# Fitting a minibinder to the loops of a DUF488 protein

A phenylalanine on a loop, with several prolines nearby, marks this site on a DUF488 domain-containing protein from Actinomycetes. The binder is a helical miniprotein of 90 residues. All structures and effects described here come from computation, with nothing measured by experiment.

Target sequence: MDVIGIGYEGLTLPDLVSRLSALGVSRVVDVRFAARSRKRDFNKTALASGLASAGIGYTHVPALGNPPSNRPGFGGPPEALAASRAYYASLMQTPALSLVASLASREKVALLCFEADQSRCHRDVILSALS

Starting binder: QPPVSEAELDAFMDLMARDYSEVYGIPPAELRRYFEENREVLRRFADKAGGPAGAYLEIFVIFYSRFDPDVDPEEKALYAELAQELLEQQ

The predicted pose of the binder on its target:
Amino acid sequence: MDVIGIGYEGLTLPDLVSRLSALGVSRVVDVRFAARSRKRDFNKTALASGLASAGIGYTHVPALGNPPSNRPGFGGPPEALAASRAYYASLMQTPALSLVASLASREKVALLCFEADQSRCHRDVILSALS
Amino acid sequence: QPPVSEAELDAFMDLMARDYSEVYGIPPAELRRYFEENREVLRRFADKAGGPAGAYLEIFVIFYSRFDPDVDPEEKALYAELAQELLEQQ
């Protein structure tokens, strides 16, 4: 199983595509609750189109999204971070994890969300559950 | 596990309506109505999880394609399959 995490914080879409290509990623699994961003190039359609131009597949799995009400804890002090990570871990369901594992069994997958710091993003909790 | 109270379900539906309103721009009252129409389904998942908060993502999967205008037919089929698997785990 070949799964990594990537955040688009501080990146343009060309920056992201360049990094994904250099890492040999063939599919982005978007784990945002909603595939929407103030950065217009990271809205679902624009993101999928930009990835497709580089031969990279796109799949949105909102079932692995972080509830918006749980996001502040990921940016908080250590106790809040630990609590928000534990809550997110309790939410993850076998069918959604199995979908990611199935994709990753055939190709190199990057789990995408916003935060550059992976420890501050629910994608890190997903990666731990898959390992 | 004791059944989840009506007050807990109400608070949870309010929380979800706020979360969805934040990300999709849908009025919270409209979202609250959709969740209310499905109260018994929400109760079943919340009871299984020992509280509605533990069932957040399961409930989200059941209703996701109704709220996101950008969901294509392949995604609808995928989410329907996931929702069915989650319901069968009842």

Each variant is made from the running best, initially the starting binder, and compared with it. Mutations always refer to the binder.

## Helix 1 and the target's loops

What does E22L/Y24I do? Predicted affinity falls. In helix 1, Leu22 settles against the target's Pro68, which the glutamate only grazed, but Ile24 gives up the tyrosine's contacts with target Ala34 and Arg36. The binder's Asp19 and Ala53 also lose hydrogen bonds. New contacts from helix 4 apparently cannot make up the difference.

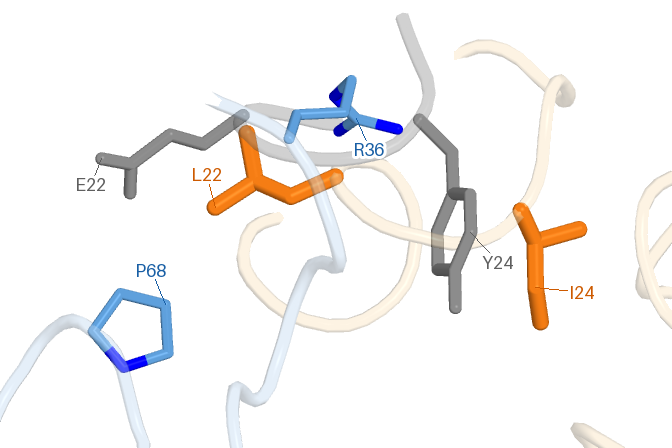
E22L/Y24I near target Arg36 and Pro68, with the old binder laid onto the new pose, old side chains in gray, new ones in orange and target residues in blue. Dashes in these pictures mark polar contacts in a single prediction; the text goes by what most predictions agree on, which may be fewer bonds.

How does D19M/D70P fare? Predicted affinity falls sharply, and no reliable placement of the binder emerges. Its Asp19 had hydrogen-bonded to the side chain and backbone of target Ser69, a role methionine fills poorly. Proline may also distort the binder loop, where the backbone of Asp70 bonded to target Lys44. Either mutation could be responsible.

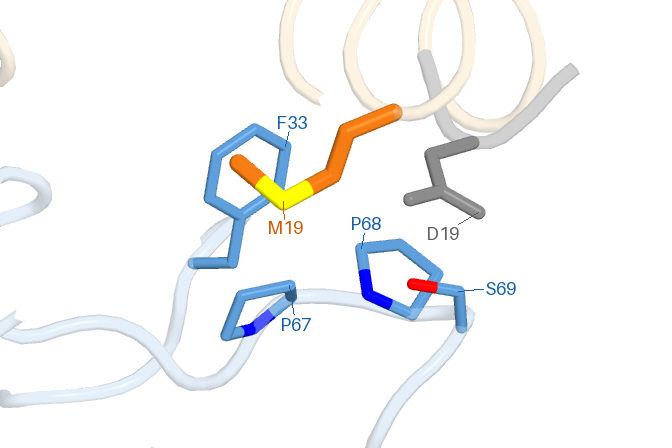
D19M beside target Phe33, Pro67, Pro68 and Ser69.

What about D19V/L82I? Again there is a large fall in predicted affinity, with the binding arrangement left uncertain. Valine's side chain cannot hydrogen-bond to target Ser69, and its branched shape is less suited to a helix. The helix 4 mutation alters a leucine that rested on target Pro95, and may contribute too.

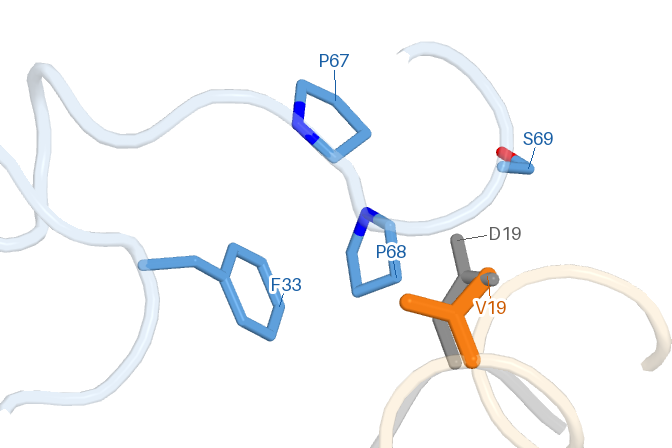
D19V laid onto the earlier design's pose, with target Phe33, Pro67, Pro68 and Ser69.

## Helices 3 and 4 and the nonpolar surface

What follows from A53I/Y56P? Predicted affinity falls steeply, and the complex cannot be modelled with confidence. In helix 3, Ala53 had sat against target Tyr87, while Tyr56 covered target Phe33, Pro67 and Leu91. Proline removes that aromatic surface and probably disturbs the helix, and isoleucine may crowd the space that alanine occupied.

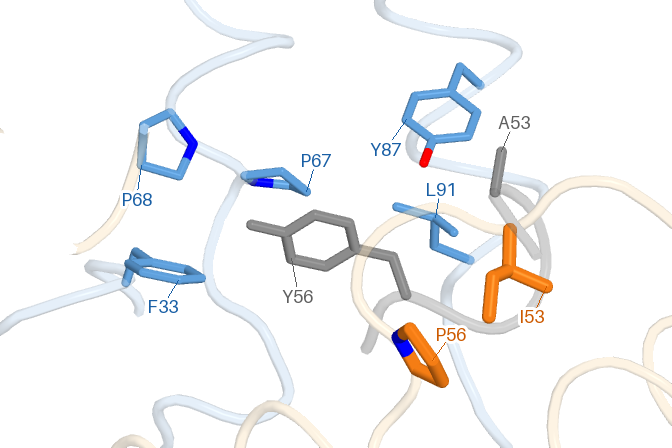
A53I/Y56P laid onto the earlier design's pose, with target Phe33, Pro67, Tyr87 and Leu91.

What happens with L57F/L82Y? Predicted affinity rises greatly, making this the running best. The binder shifts on the target: Phe57 lies against target Ala63, whereas the leucine met Pro67 and Leu91, and Tyr82 keeps the contact with target Pro95. The binder's Tyr56 gains a hydrogen bond to the backbone of target Gly65, and its Val23 backbone gains one to target Arg36, although some contacts with target Phe33, Tyr87 and Gln93 go. The larger rings may seat the helices better, but neither mutation can be credited alone.

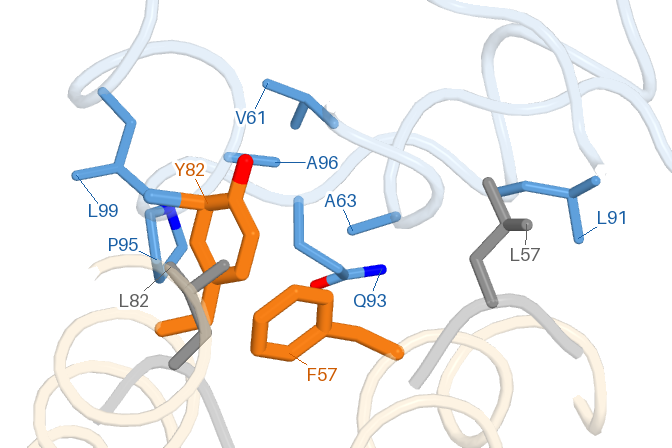
L57F/L82Y among target Ala63, Leu91, Gln93, Pro95, Ala96 and Leu99.

## Along helix 1, from target Arg36 to Ser69

Where does Y24R/F60L lead? To a steep fall in predicted affinity, without a dependable model of the complex. The binder's Tyr24 had lain against target Ala34 and Arg36, so an arginine here might be repelled by the like charge. Leucine simultaneously replaces the helix 3 ring covering target Pro62 and Ala63, and its share is unknown.

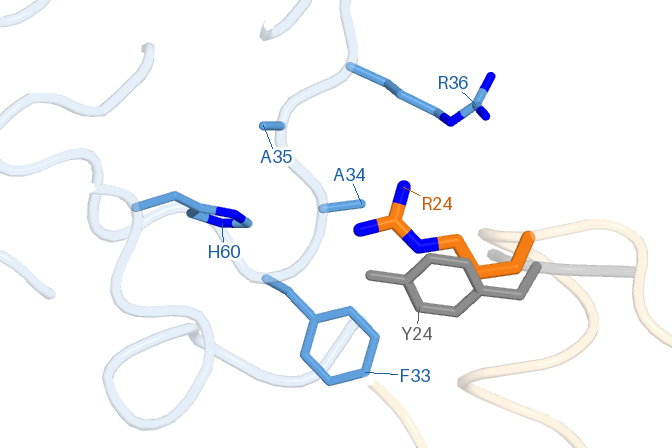
Y24R near target Phe33, Ala34, Ala35, Arg36 and His60.

And D19I/Q89R? Predicted affinity falls far below that of the running best, and the binder's position becomes uncertain. Its Gln89, in helix 4, had no lasting contact with the target, so suspicion rests mainly on losing Asp19 and its hydrogen bonds to target Ser69.

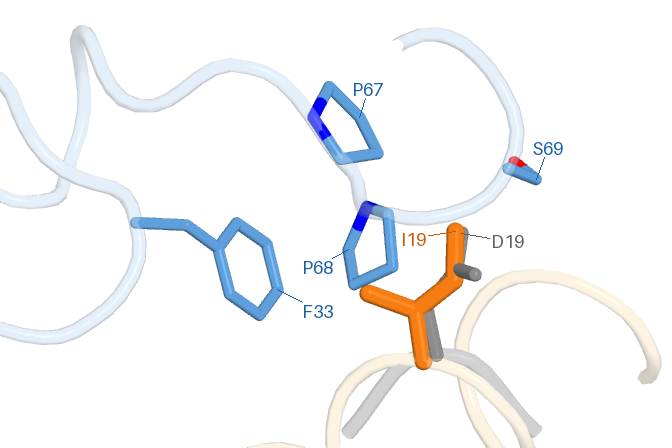
D19I laid onto the earlier design's pose, with target Phe33, Pro67, Pro68 and Ser69.

What is the effect of L15R/V71Q? Predicted affinity rises, and both mutations are carried forward. Where the binder's Leu15 simply touched target Ser69, Arg15 hydrogen-bonds to it and lies against target Tyr87. A long side chain with a polar tip seems well matched to that pair. Gln71, in the binder loop, makes no consistent target contact, so arginine is the likelier cause, though it is not tested alone. Hydrogen bonds from binder Tyr56 and Asp70 are lost along the way.

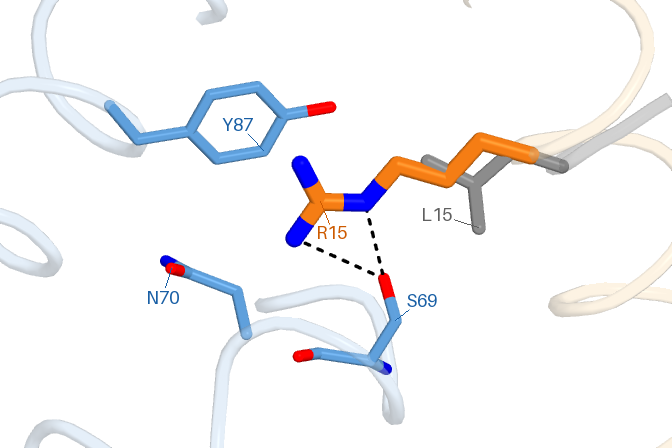
L15R with target Ser69, Asn70 and Tyr87.

## The patch at target Pro62 and Ala63

How does V23M/F60I compare? Predicted affinity is about level, so the running best stands. Met23 keeps helix 1 against target Phe33 and Pro68, adding contact with Ala34 and a bond from its backbone to Arg36. Ile60 covers target Pro62 and Ala63 as the phenylalanine did, suggesting that the ring is dispensable. Gains and losses elsewhere may cancel.

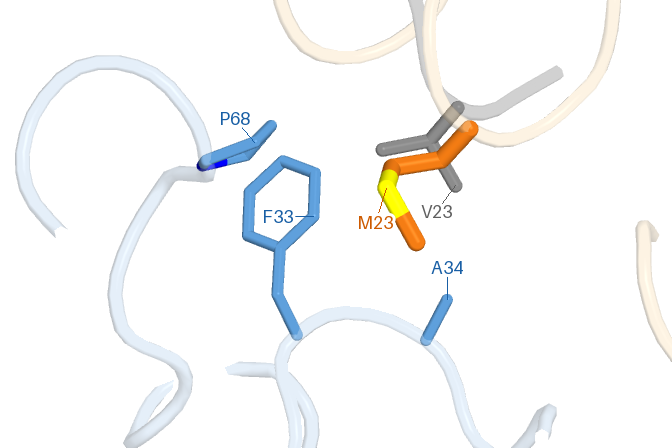
V23M beside target Phe33, Ala34 and Pro68.

What comes of F60K/D72Q? Predicted affinity falls heavily. The binder's Lys60 still meets target Pro62 and Ala63, and even adds Phe33 and a hydrogen bond to the Pro62 backbone, so its contacts do not explain the result. Burying a charge among nonpolar groups is a plausible cost. In the binder loop, position 72 only brushes target Lys44 before and after, but neighbouring Asp70 loses its salt bridge to that lysine.

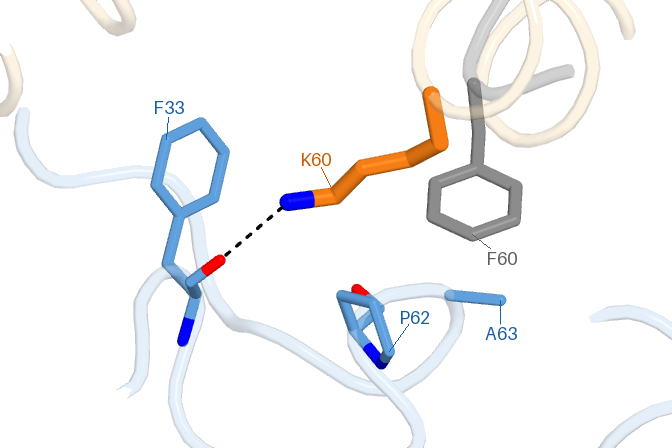
F60K with target Phe33, Pro62 and Ala63.

What if the mutations are F60V/V61I? Predicted affinity rises, and this variant becomes the running best. Val60 retains target Pro62 and Ala63, while binder position 61 has no stable target contact in either form. The binder's Met16 and Tyr56 now reach target Phe33, as helix 4 loses contacts with target Pro95. A smaller residue at 60 may let its neighbours close in, though Ile61 could also help through packing within the binder.

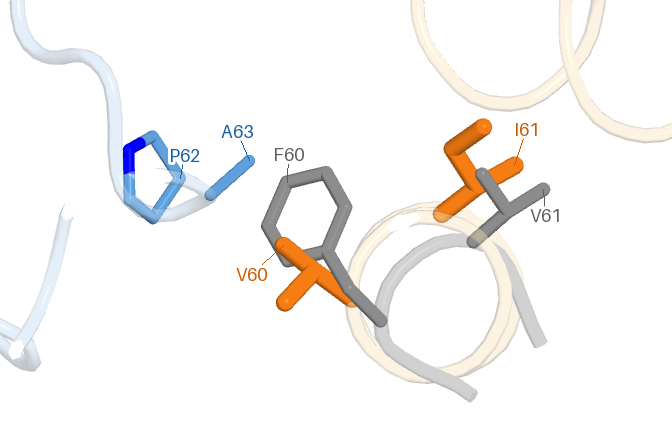
F60V/V61I next to target Pro62 and Ala63.

## The aromatic centre and its polar rim

Does Y56F/E75L change anything? Predicted affinity holds roughly steady, and the variant is not kept. Phe56 preserves the ring's contacts with target Phe33, Ala63, Pro67 and Leu91, but lacks the bond to the Gly65 backbone that tyrosine makes in the running best. Leu75, in helix 4, gives up a salt bridge to target Lys44. Neither polar contact seems essential, perhaps because the ring does most of the work and other acidic residues remain near the lysine.

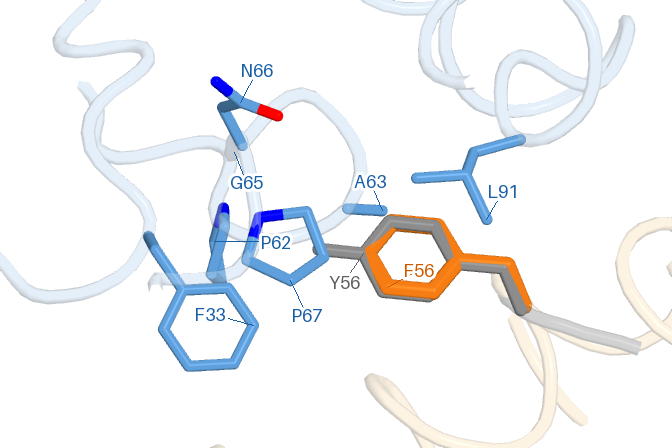
Y56F among target Phe33, Ala63, Gly65, Pro67 and Leu91.

How does the design respond to R15Y/V60M? Its predicted affinity falls sharply, leaving no trustworthy structure of the complex. Tyrosine may be too rigid to reproduce the reach of binder Arg15 to target Ser69 and Tyr87. Methionine lengthens the side chain facing target Pro62 and Ala63, but the bulkier phenylalanine was accommodated there, so size alone is a weak explanation.

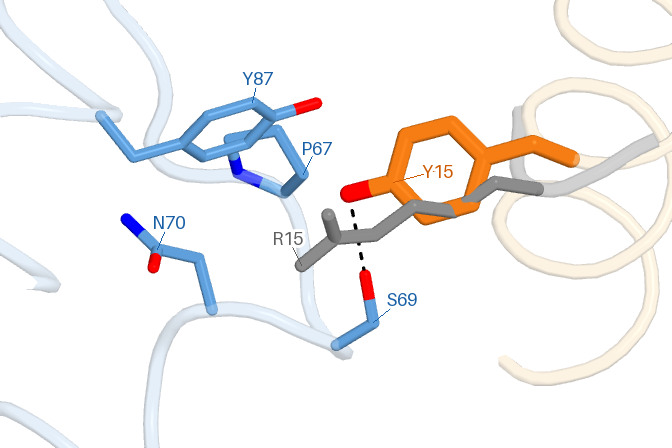
R15Y near target Pro67, Ser69, Asn70 and Tyr87.

What does Y64D/D70G bring? A fall in predicted affinity. In helix 3, Asp64 loses the tyrosine's contact with target Pro62. Gly70 bonds to target Lys44 through its backbone, but the salt bridges from binder Asp70 and Asp72 disappear. New hydrogen bonds to the backbone of target His60 seem insufficient to replace the lost packing and charge pairing.

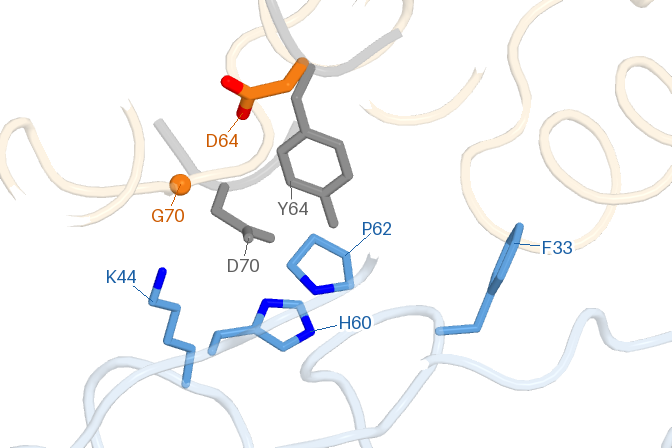
Y64D/D70G with target Phe33, Lys44, His60 and Pro62.

How does Y20R/Y56I turn out? Predicted affinity falls a long way. In helix 1, Arg20 stays against target Phe33 and adds a hydrogen bond to the Pro62 backbone. Ile56, however, keeps only target Ala63 from the broad surface the tyrosine covered. Losing that ring is a likely cause, although placing a charge beside target Phe33 may also cost something.

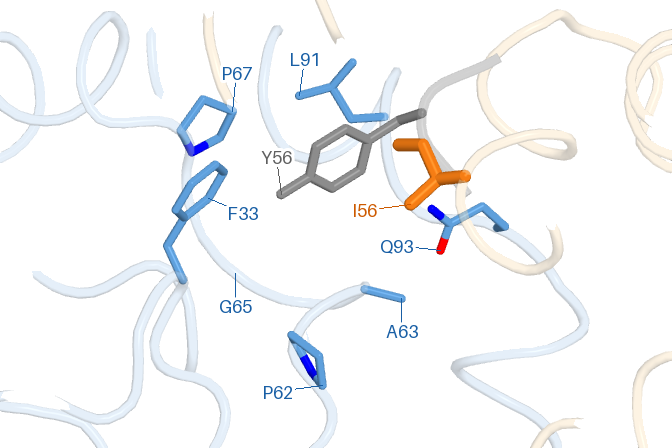
Y56I among target Phe33, Ala63, Gly65, Pro67 and Leu91.

What is the result of D19I/Y24L? The fall in predicted affinity is large, and the binder cannot be placed reliably. Helix 1 loses both the aspartate that bonded to target Ser69 and the ring that rested on target Ala34 and Arg36. Aliphatic side chains probably substitute poorly for either, but the effects cannot be separated.

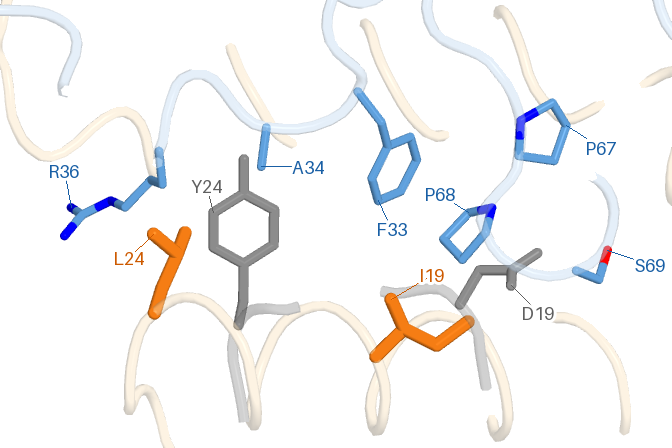
D19I/Y24L with target Phe33, Ala34, Arg36, Pro67, Pro68 and Ser69.

## The whole interface

The best design overall carries L15R/L57F/F60V/V61I/V71Q/L82Y, and its predicted affinity is far above that of the starting binder.

Final binder: QPPVSEAELDAFMDRMARDYSEVYGIPPAELRRYFEENREVLRRFADKAGGPAGAYFEIVIIFYSRFDPDQDPEEKALYAEYAQELLEQQ

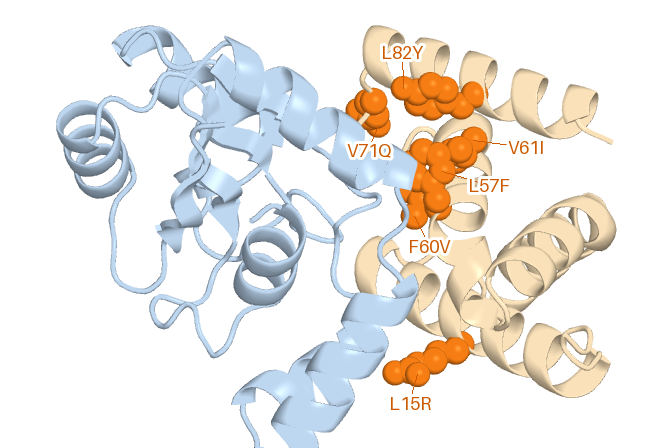
The final complex, with the target in pale blue, the binder in pale orange and side chains that differ from the start as orange spheres.

What does this target want from a binder? On helix 1, the predictions favor Asp19 and Arg15 as hydrogen-bonding partners for target Ser69, nonpolar surface from Met16, Tyr20 and Val23 around target Phe33, and Tyr24 against target Ala34 and Arg36. On helix 3, they favor aromatic rings at 56 and 57, a compact nonpolar residue at 60, and Tyr64 over target Pro62. Acidic residues in the binder loop suit target Lys44.

Because the mutations come in pairs, these preferences remain inferences. The most consistent warning is against a nonpolar residue at binder position 19, where every such variant suffers a large fall in predicted affinity. The predictions also discourage removing the ring at 24 or 56, putting proline in helix 3, and placing lysine at 60, even when it adds contacts.